# Fitting a minibinder to an SCP2 domain-containing protein

How can a small helical protein grip a patch made mostly of aliphatic side chains, with polar groups scattered among them? Hydrocarbon offers little to recognize except shape, while a polar group needs a partner to replace any water it loses. That was the problem posed by this site on an SCP2 domain-containing protein.

The target: MTERGSAGWLESEGVAALDASELARLVDRTSERELRHRLIGGVREIALREIFRRMPEYLRPARAAGFEAVISWQITGAGGSARPEAVTEYCLHIHDGHCTLKPPGGAADISIRTDPTTLLRVVTGNEDPITAVLKQHLTVQGDLVRAARLTKLFAAGPS

The starting 65-residue minibinder: DDEEEDHDPAHVERVIDLAVAFYREPVVAGGLQPENIAQFENNLILLRELYGRRFVRRVLRRVRQ

Predicted complex (target, then binder):
């Protein structure tokens, strides 16, 4: 087994240690295959927590005026190879310029299902969300009119 | 966007090509699989909201060819 004596940014809380630009460049330089290999287990869990912790901070309040939705993000890979359909759920509530995390399991207006690699590539600006949808790496269900507006409500990663 | 704004023309053409490729084979060669029909309809709604009605008409016209 290869063990890194130096820090592997993706394997040792690396996502949490990088600012948005640094993370976007790291993801840009890392092949999709390598990301899928590394975004498992503990690395996956740390990355997901950090992504969703940061997500409310990117909301553009003026653009979200008058917008309300509960979004269920269902991220695959929670059960590893033994349970490939298992998901970790994160719920966001957007209400009139504010975005907060909510407990999972409640009703949602929009459901988004994706894998950790696609999520990371999309939120860092390394993959266009509609391209991910058309490749079937990201699926959206529920209120699709409001779902389309979501991309306009948040600042893109480094952009 | 909520209207047909100018997007990067190269990006728009890439999205059109990808959408046409994604939908043409199922529609032309043997029809949509039952499990894909809902996703096909969902994707058209998203494309319309993002790129406008003219964009969707271009995709559908090319898929039909």
């Amino acid at each position: 087994m290869t063990e890194r004596g130096s820090a592997g940014w993706l394997e040792s809380e690396g996502v949490a240690a990088l600012d948005a630009s640094e993370l976007a460049r790291l993801v840009d330089r890392t092949s999709e295959r390598e990301l899928r290999h590394r975004l498992i287990g503990g690395v996956r869990e740390i990355a997901l927590r950090e992504i969703f912790r940061r997500m409310p901070e990117y909301l553009r309040p003026a653009r979200a005026a008058g917008f309300e939705a509960v979004i269920s993000w269902q991220i695959t890979g929670a059960g590893g190879s033994a349970r490939p359909e298992a998901v970790t759920e994160y719920c966001l509530h957007i209400h009139d310029g504010h975005c907060t995390l909510k407990p999972p399991g409640g009703a949602a207006d929009i459901s988004i299902r994706t894998d950790p690699t696609t999520l990371l590539r999309v939120v860092t600006g390394n993959e266009d969300p509609i391209t991910a949808v058309l490749k079937q790496h990201l699926t959206v269900q529920g209120d699709l009119v409001r779902a389309a507006r979501l991309t306009k409500l948040f600042a893109a990663g480094p952009s | 966007d909520d209207e047909e704004e100018d997007h990067d023309p190269a990006h728009v053409e890439r999205v059109i090509d990808l959408a046409v490729a994604f939908y043409r084979e199922p529609v032309v060669a043997g029809g949509l699989q039952p499990e894909n029909i809902a996703q096909f309809e969902n994707n058209l709604i998203l494309l319309r909201e993002l790129y406008g009605r003219r964009f969707v008409r271009r995709v559908l016209r090319r898929v039909r060819q």

All structures and binding effects here were computed, so take them as plausible guesses rather than measurements.

At the start, the binder's second helix laid Leu18, Ala19 and Phe22 around target Leu134. Its third helix covered target Ile130 and the stretch from Val140 to Ala148. Each binder mutant was built on, and compared with, the best design so far, which we'll call the baseline.

## 1. Leu46Val

The complex with the Leu46Val mutant was predicted to be less tight than the baseline's. On the binder's third helix, Leu46 had touched target Val140, Ala147 and Ala148. Valine gave no reliable pose; it is shorter and less suited to helices, and either could have mattered.

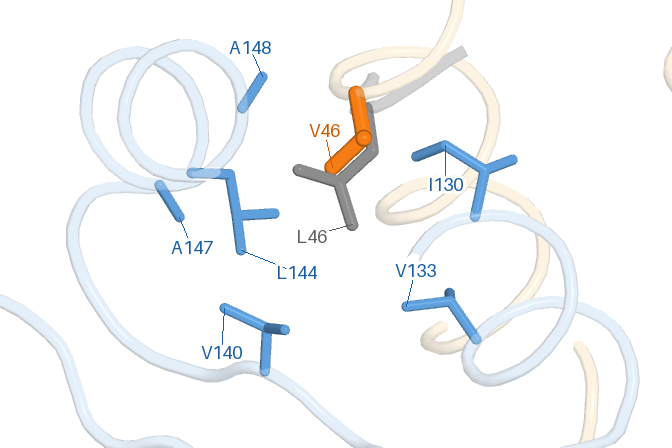
Leu46Val near target Val140, Ala147 and Ala148, with the old side chain gray, the new one orange and target residues blue. The close-ups each come from a single predicted structure, whose polar contacts are dashed; the discussion ignores those that don't recur across predictions.

## 2. Phe22Asn+Tyr51Leu

According to the prediction, Phe22Asn+Tyr51Leu bound worse than the baseline. Binder Phe22 had rested against target Leu134 and Gln136, and binder Tyr51 against Ile130. The mutant could not be placed with confidence, and losing either ring might have been responsible.

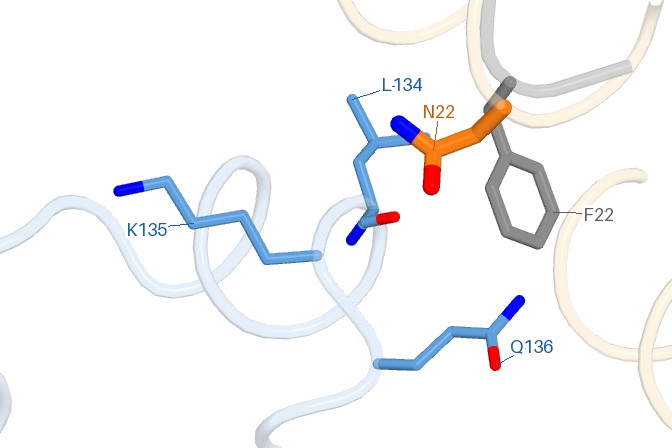
Phe22Asn beside target Leu134, Lys135 and Gln136.

## 3. Leu46Gln

When Leu46Gln was made, predicted binding went down sharply. No dependable pose emerged, but a polar amide was presumably a poor match for the hydrocarbon of target Val140, Ala147 and Ala148.

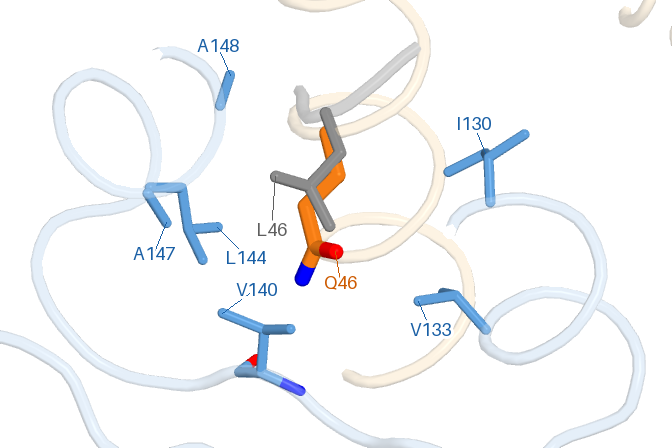
Leu46Gln, laid onto the baseline's pose, near target Val140, Ala147 and Ala148.

## 4. Asp2Val

With Asp2Val on the binder, computed affinity roughly matched the baseline. Neither side chain at this first-helix position kept contact with the target. Elsewhere, binder His11 left target Asp128, and binder Val15 and Leu47 left Ile130, suggesting that those contacts contributed little. The substitution was not kept.

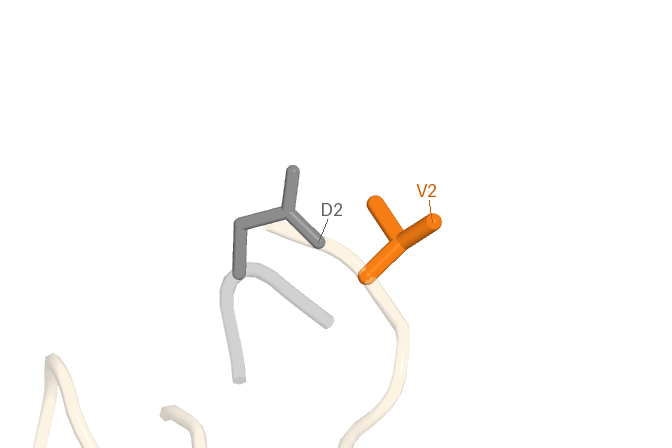
Asp2Val, with the old binder laid onto the new pose and no target residue close enough to draw.

## 5. His11Glu+Leu46Tyr

Modelled binding with His11Glu+Leu46Tyr worsened. The tyrosine kept leucine's partners and added target Val133, but the glutamate lost histidine's contact with target Asp128, and binder Phe22, Asn42 and Glu49 also shed contacts. Crowding by the ring or repulsion between the acids could explain this.

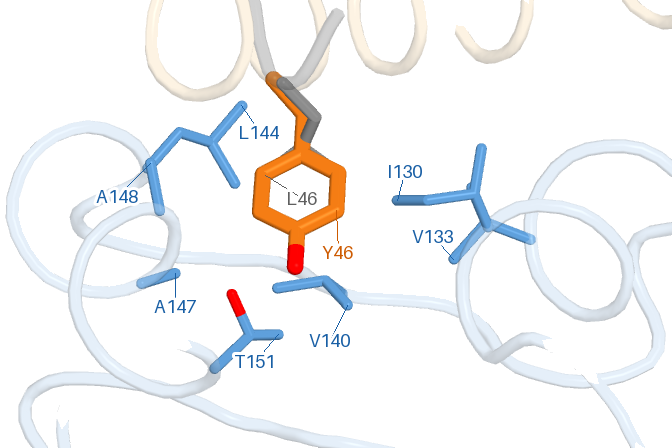
Leu46Tyr among target Val133, Val140, Ala147 and Ala148.

## 6. Asn42His

Next came Asn42His, and predicted affinity declined. On the third helix, histidine still touched target Leu144 and added a hydrogen bond to the backbone of Val140. However, binder Leu46 lost Val140, while binder His11 and Val15 lost their partners. The bulkier ring may have disturbed more than its bond repaid.

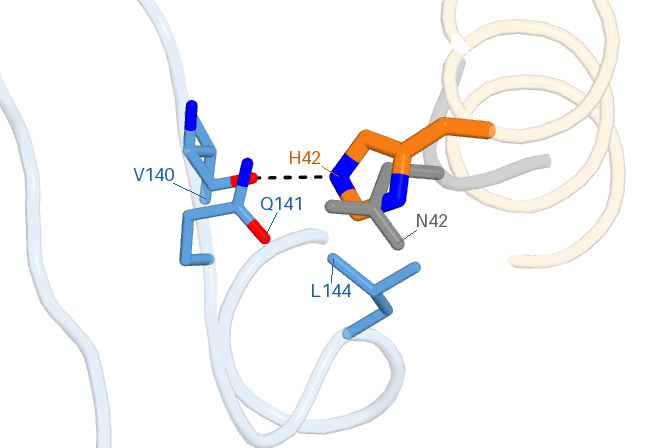
Asn42His beside target Val140, Gln141 and Leu144.

## 7. Ile45Val+Leu50Arg

The Ile45Val+Leu50Arg mutant was predicted to hold the target far less tightly than the baseline did. Binder Ile45 had met target Leu144, and binder Leu50 had met Ile130 and Ala148. A charge against that nonpolar surface was a likely liability, though the pose was uncertain and the shorter valine could have contributed.

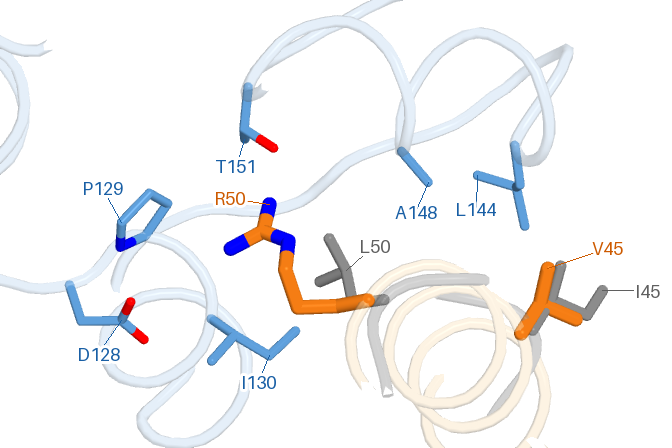
Ile45Val+Leu50Arg, laid onto the baseline's pose, near target Ile130, Leu144 and Ala148.

## 8. Ala19Tyr

The prediction had Ala19Tyr binding worse than the baseline. The binder's small alanine had sat directly against target Leu134. Tyrosine yielded no trustworthy arrangement, perhaps because its ring lacked room there.

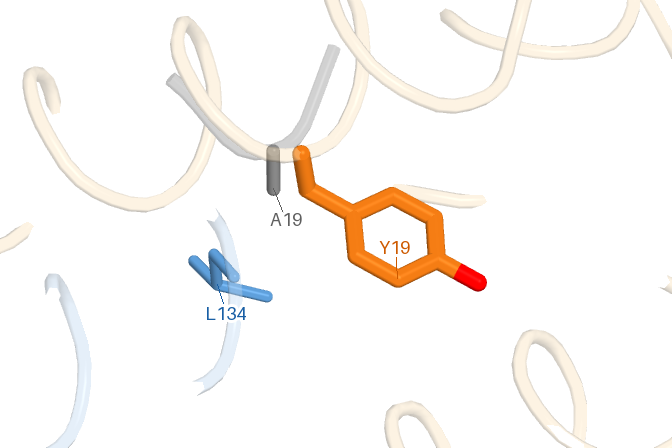
Ala19Tyr beside target Leu134.

## 9. Gln39Tyr+Tyr51Asn

Making Gln39Tyr+Tyr51Asn sent expected binding steeply down. On the binder's third helix, Gln39 had only grazed target Thr139, while Tyr51 had leaned on target Ile130. The new contacts could not be established. Both mutants lacking Tyr51 had fared poorly, but neither isolated its role.

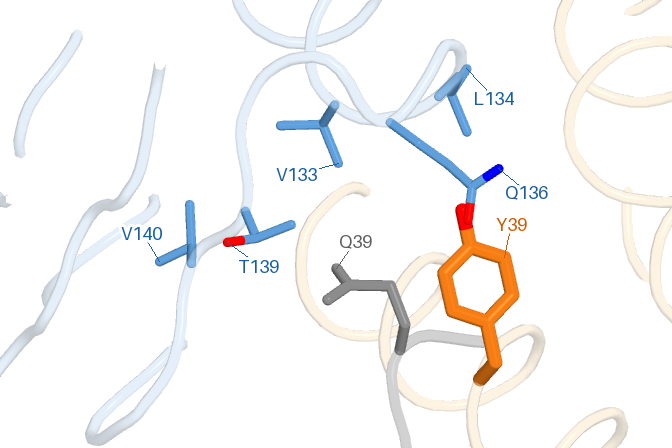
Gln39Tyr, laid onto the baseline's pose, near target Gln136, Thr139 and Val140.

## 10. Leu18Asn+Asn36Tyr

With Leu18Asn+Asn36Tyr, computed affinity decreased relative to the baseline. Binder position 18 traded packing against target Thr131 and Leu134 for a hydrogen bond to Thr131, and the previously unengaged position 36 reached target Gln136. Binder Phe22 and Gln39 gained contacts, while His11, Val15 and Leu47 lost theirs. Possibly the additions could not replace the lost nonpolar packing.

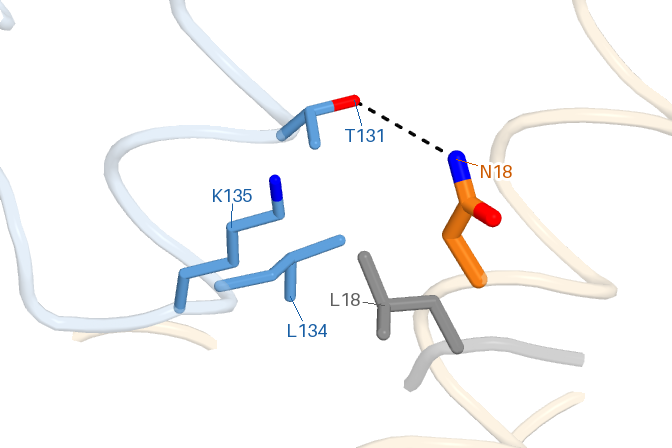
Leu18Asn beside target Thr131, Leu134 and Lys135.

## 11. Asn43Leu

Predicted binding with Asn43Leu held about level. On the third helix, asparagine had brushed target Val133 and Leu134, whereas leucine settled against Leu134. The closer nonpolar contact brought no evident benefit, and the baseline stayed.

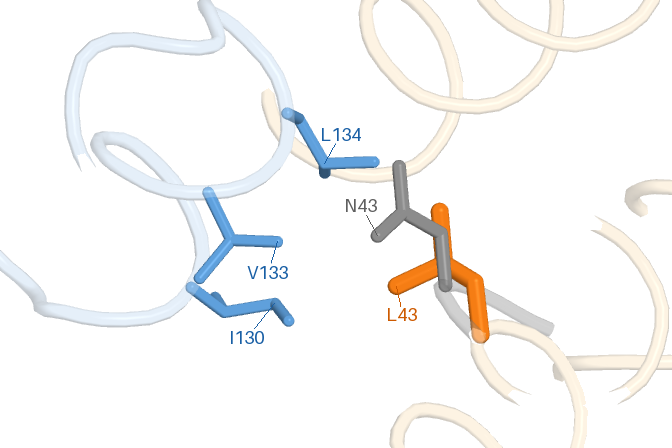
Asn43Leu near target Ile130, Val133 and Leu134.

## 12. Phe22Tyr+Asn36Ser

For Phe22Tyr+Asn36Ser, modelled affinity was roughly maintained. Tyrosine kept target Leu134 and exchanged Gln136 for Lys135, while the serine made no lasting contact. Binder Leu46 shifted from target Val140 to Val133, and binder Leu47 left Ile130. A similar ring seemed tolerable at position 22, but the pair was not carried forward.

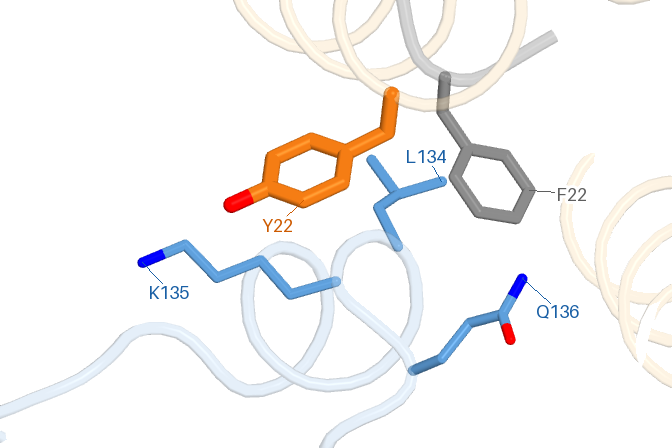
Phe22Tyr beside target Leu134, Lys135 and Gln136.

## 13. Leu46Ala

The complex with Leu46Ala was computed to be far weaker than the baseline's. No convincing pose was found, and a methyl group probably could not span target Val140, Ala147 and Ala148. Alongside valine's milder loss and glutamine's severe one, this suggested that both reach and nonpolar character mattered.

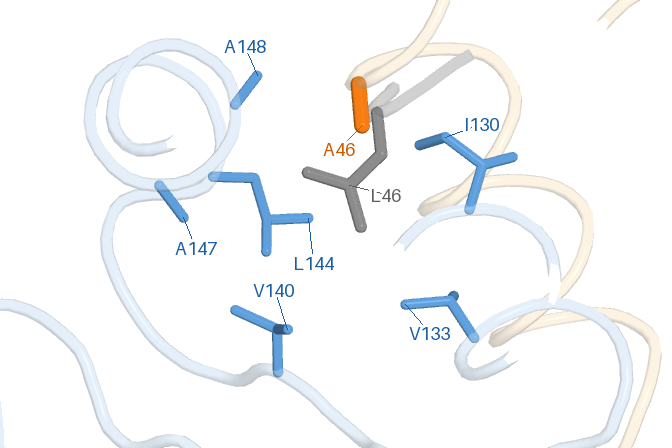
Leu46Ala near target Val140, Ala147 and Ala148.

## 14. Glu5Ala+Asn42Ser

According to the prediction, Glu5Ala+Asn42Ser bound better, and it became the baseline. Binder position 5, on the first helix, had no stable target contact before or after. At position 42, serine only skimmed target Leu144, where asparagine had nestled. These contacts did not explain the gain; less crowding or the removed negative charge might have helped.

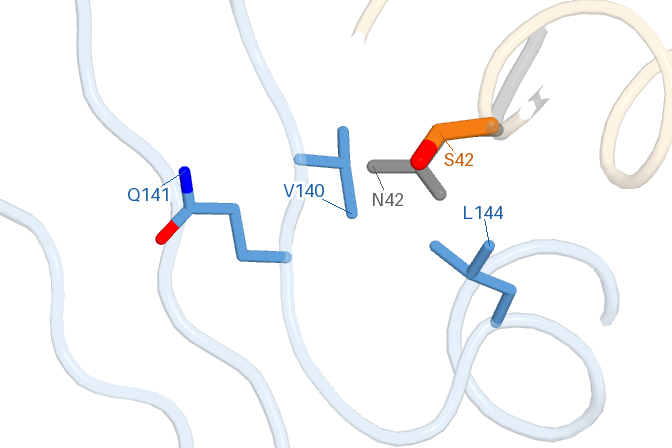
Asn42Ser beside target Val140, Gln141 and Leu144.

## 15. Asn36Leu+Gln39Thr

When Asn36Leu+Gln39Thr was added, predicted binding fell far below the new baseline. Binder Asn36 had lacked a steady partner, and Gln39 had only brushed target Thr139 and Val140. The mutant's placement was uncertain, and such faint contacts left the large loss unexplained.

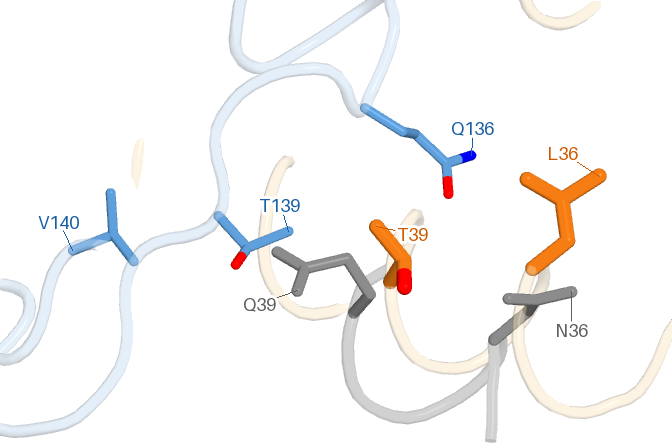
Asn36Leu+Gln39Thr near target Gln136, Thr139 and Val140.

## 16. Pro26Asn

With Pro26Asn on the binder, computed affinity increased greatly, and the substitution joined the baseline. Proline, on the second helix, had made no persistent contact, whereas asparagine hydrogen-bonded to target Gln136. Binder Asn43 gained target Leu134 and binder Leu50 gained Lys152, although Val15, Phe22 and Leu46 lost target Ile130, Leu134 and Val140, respectively. Amides can both donate and accept hydrogen bonds, so the pairing plausibly helped; removing proline may also have relaxed the helix.

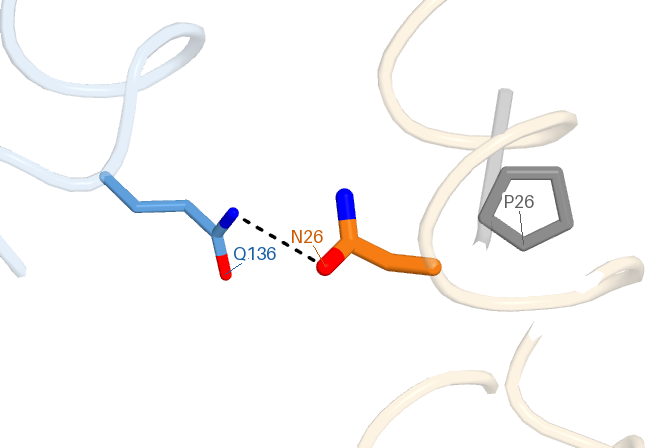
Pro26Asn beside target Gln136.

## 17. Ala19Leu

Expected binding with Ala19Leu worsened greatly against that baseline. Leucine touched target Leu134, just as alanine had, so the contacts alone offered no explanation. Its extra bulk may have kept the second helix from seating closely.

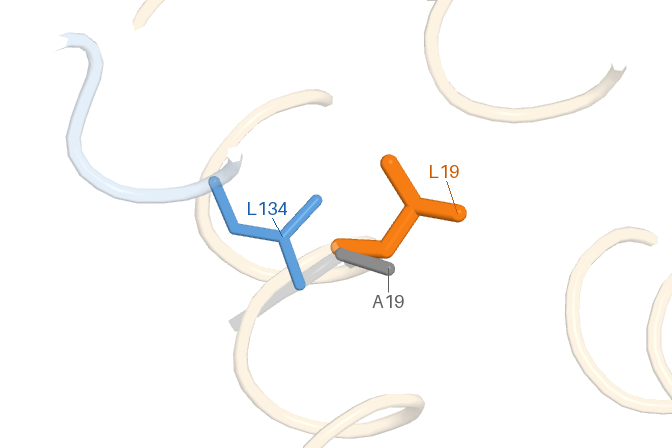
Ala19Leu beside target Leu134.

## 18. Ala19Val

Then came Ala19Val, and predicted affinity dropped, though less than with leucine. Valine also met target Leu134, and binder Leu46 gained target Ile130. Every larger residue tried here had lost ground, pointing to limited space.

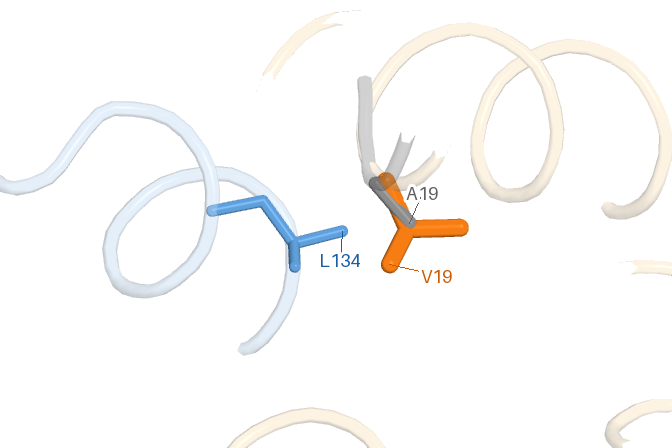
Ala19Val beside target Leu134.

## 19. Leu50Phe

The Leu50Phe mutant was predicted to bind less tightly than the baseline. Phenylalanine kept target Ile130 and Ala148 but exchanged Lys152 for Thr151, while binder Leu46 gained target Val133 and binder Tyr51 gained Ile130. Despite those additions, the flat ring perhaps fitted less well than branched leucine.

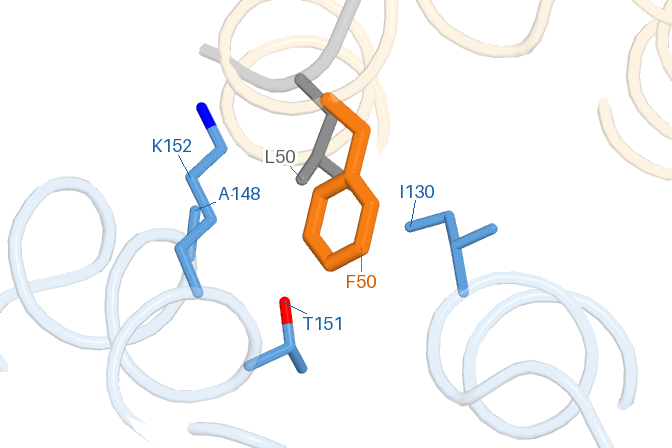
Leu50Phe among target Ile130, Ala148, Thr151 and Lys152.

## What this target wants from a binder

The best design carried Glu5Ala+Pro26Asn+Asn42Ser. It was predicted to bind far better than the start, with a confidently modelled interface.

Its sequence: DDEEADHDPAHVERVIDLAVAFYRENVVAGGLQPENIAQFESNLILLRELYGRRFVRRVLRRVRQ

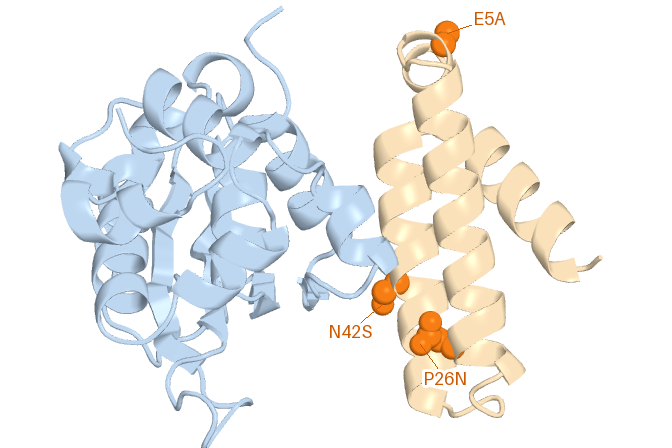
The whole final complex, with the target pale blue, the binder pale orange and side chains that differ from the start as orange spheres.

On the binder's third helix, the predictions favored leucine at position 46, against target Leu144 and Ala148, and at position 50, against target Ile130, Ala148 and Lys152. Binder Asn43, Ile45, Leu47 and Glu49 completed that face. Serine was favored at 42, though tested only together with alanine at 5.

On the second helix, they favored a small alanine at 19 against target Leu134 and, most strikingly, an asparagine at 26 hydrogen-bonded to target Gln136. Leucine at 18 and an aromatic ring at 22 also seemed worth keeping, as did Tyr51 on the third helix, although that evidence came from paired substitutions.

The predictions argued against enlarging position 19, against shortening position 46 or making it polar, and against phenylalanine, and possibly a charge, at 50. Added contacts alone were no guarantee: the modelled site favored nonpolar side chains of matching size, with a polar partner for target Gln136.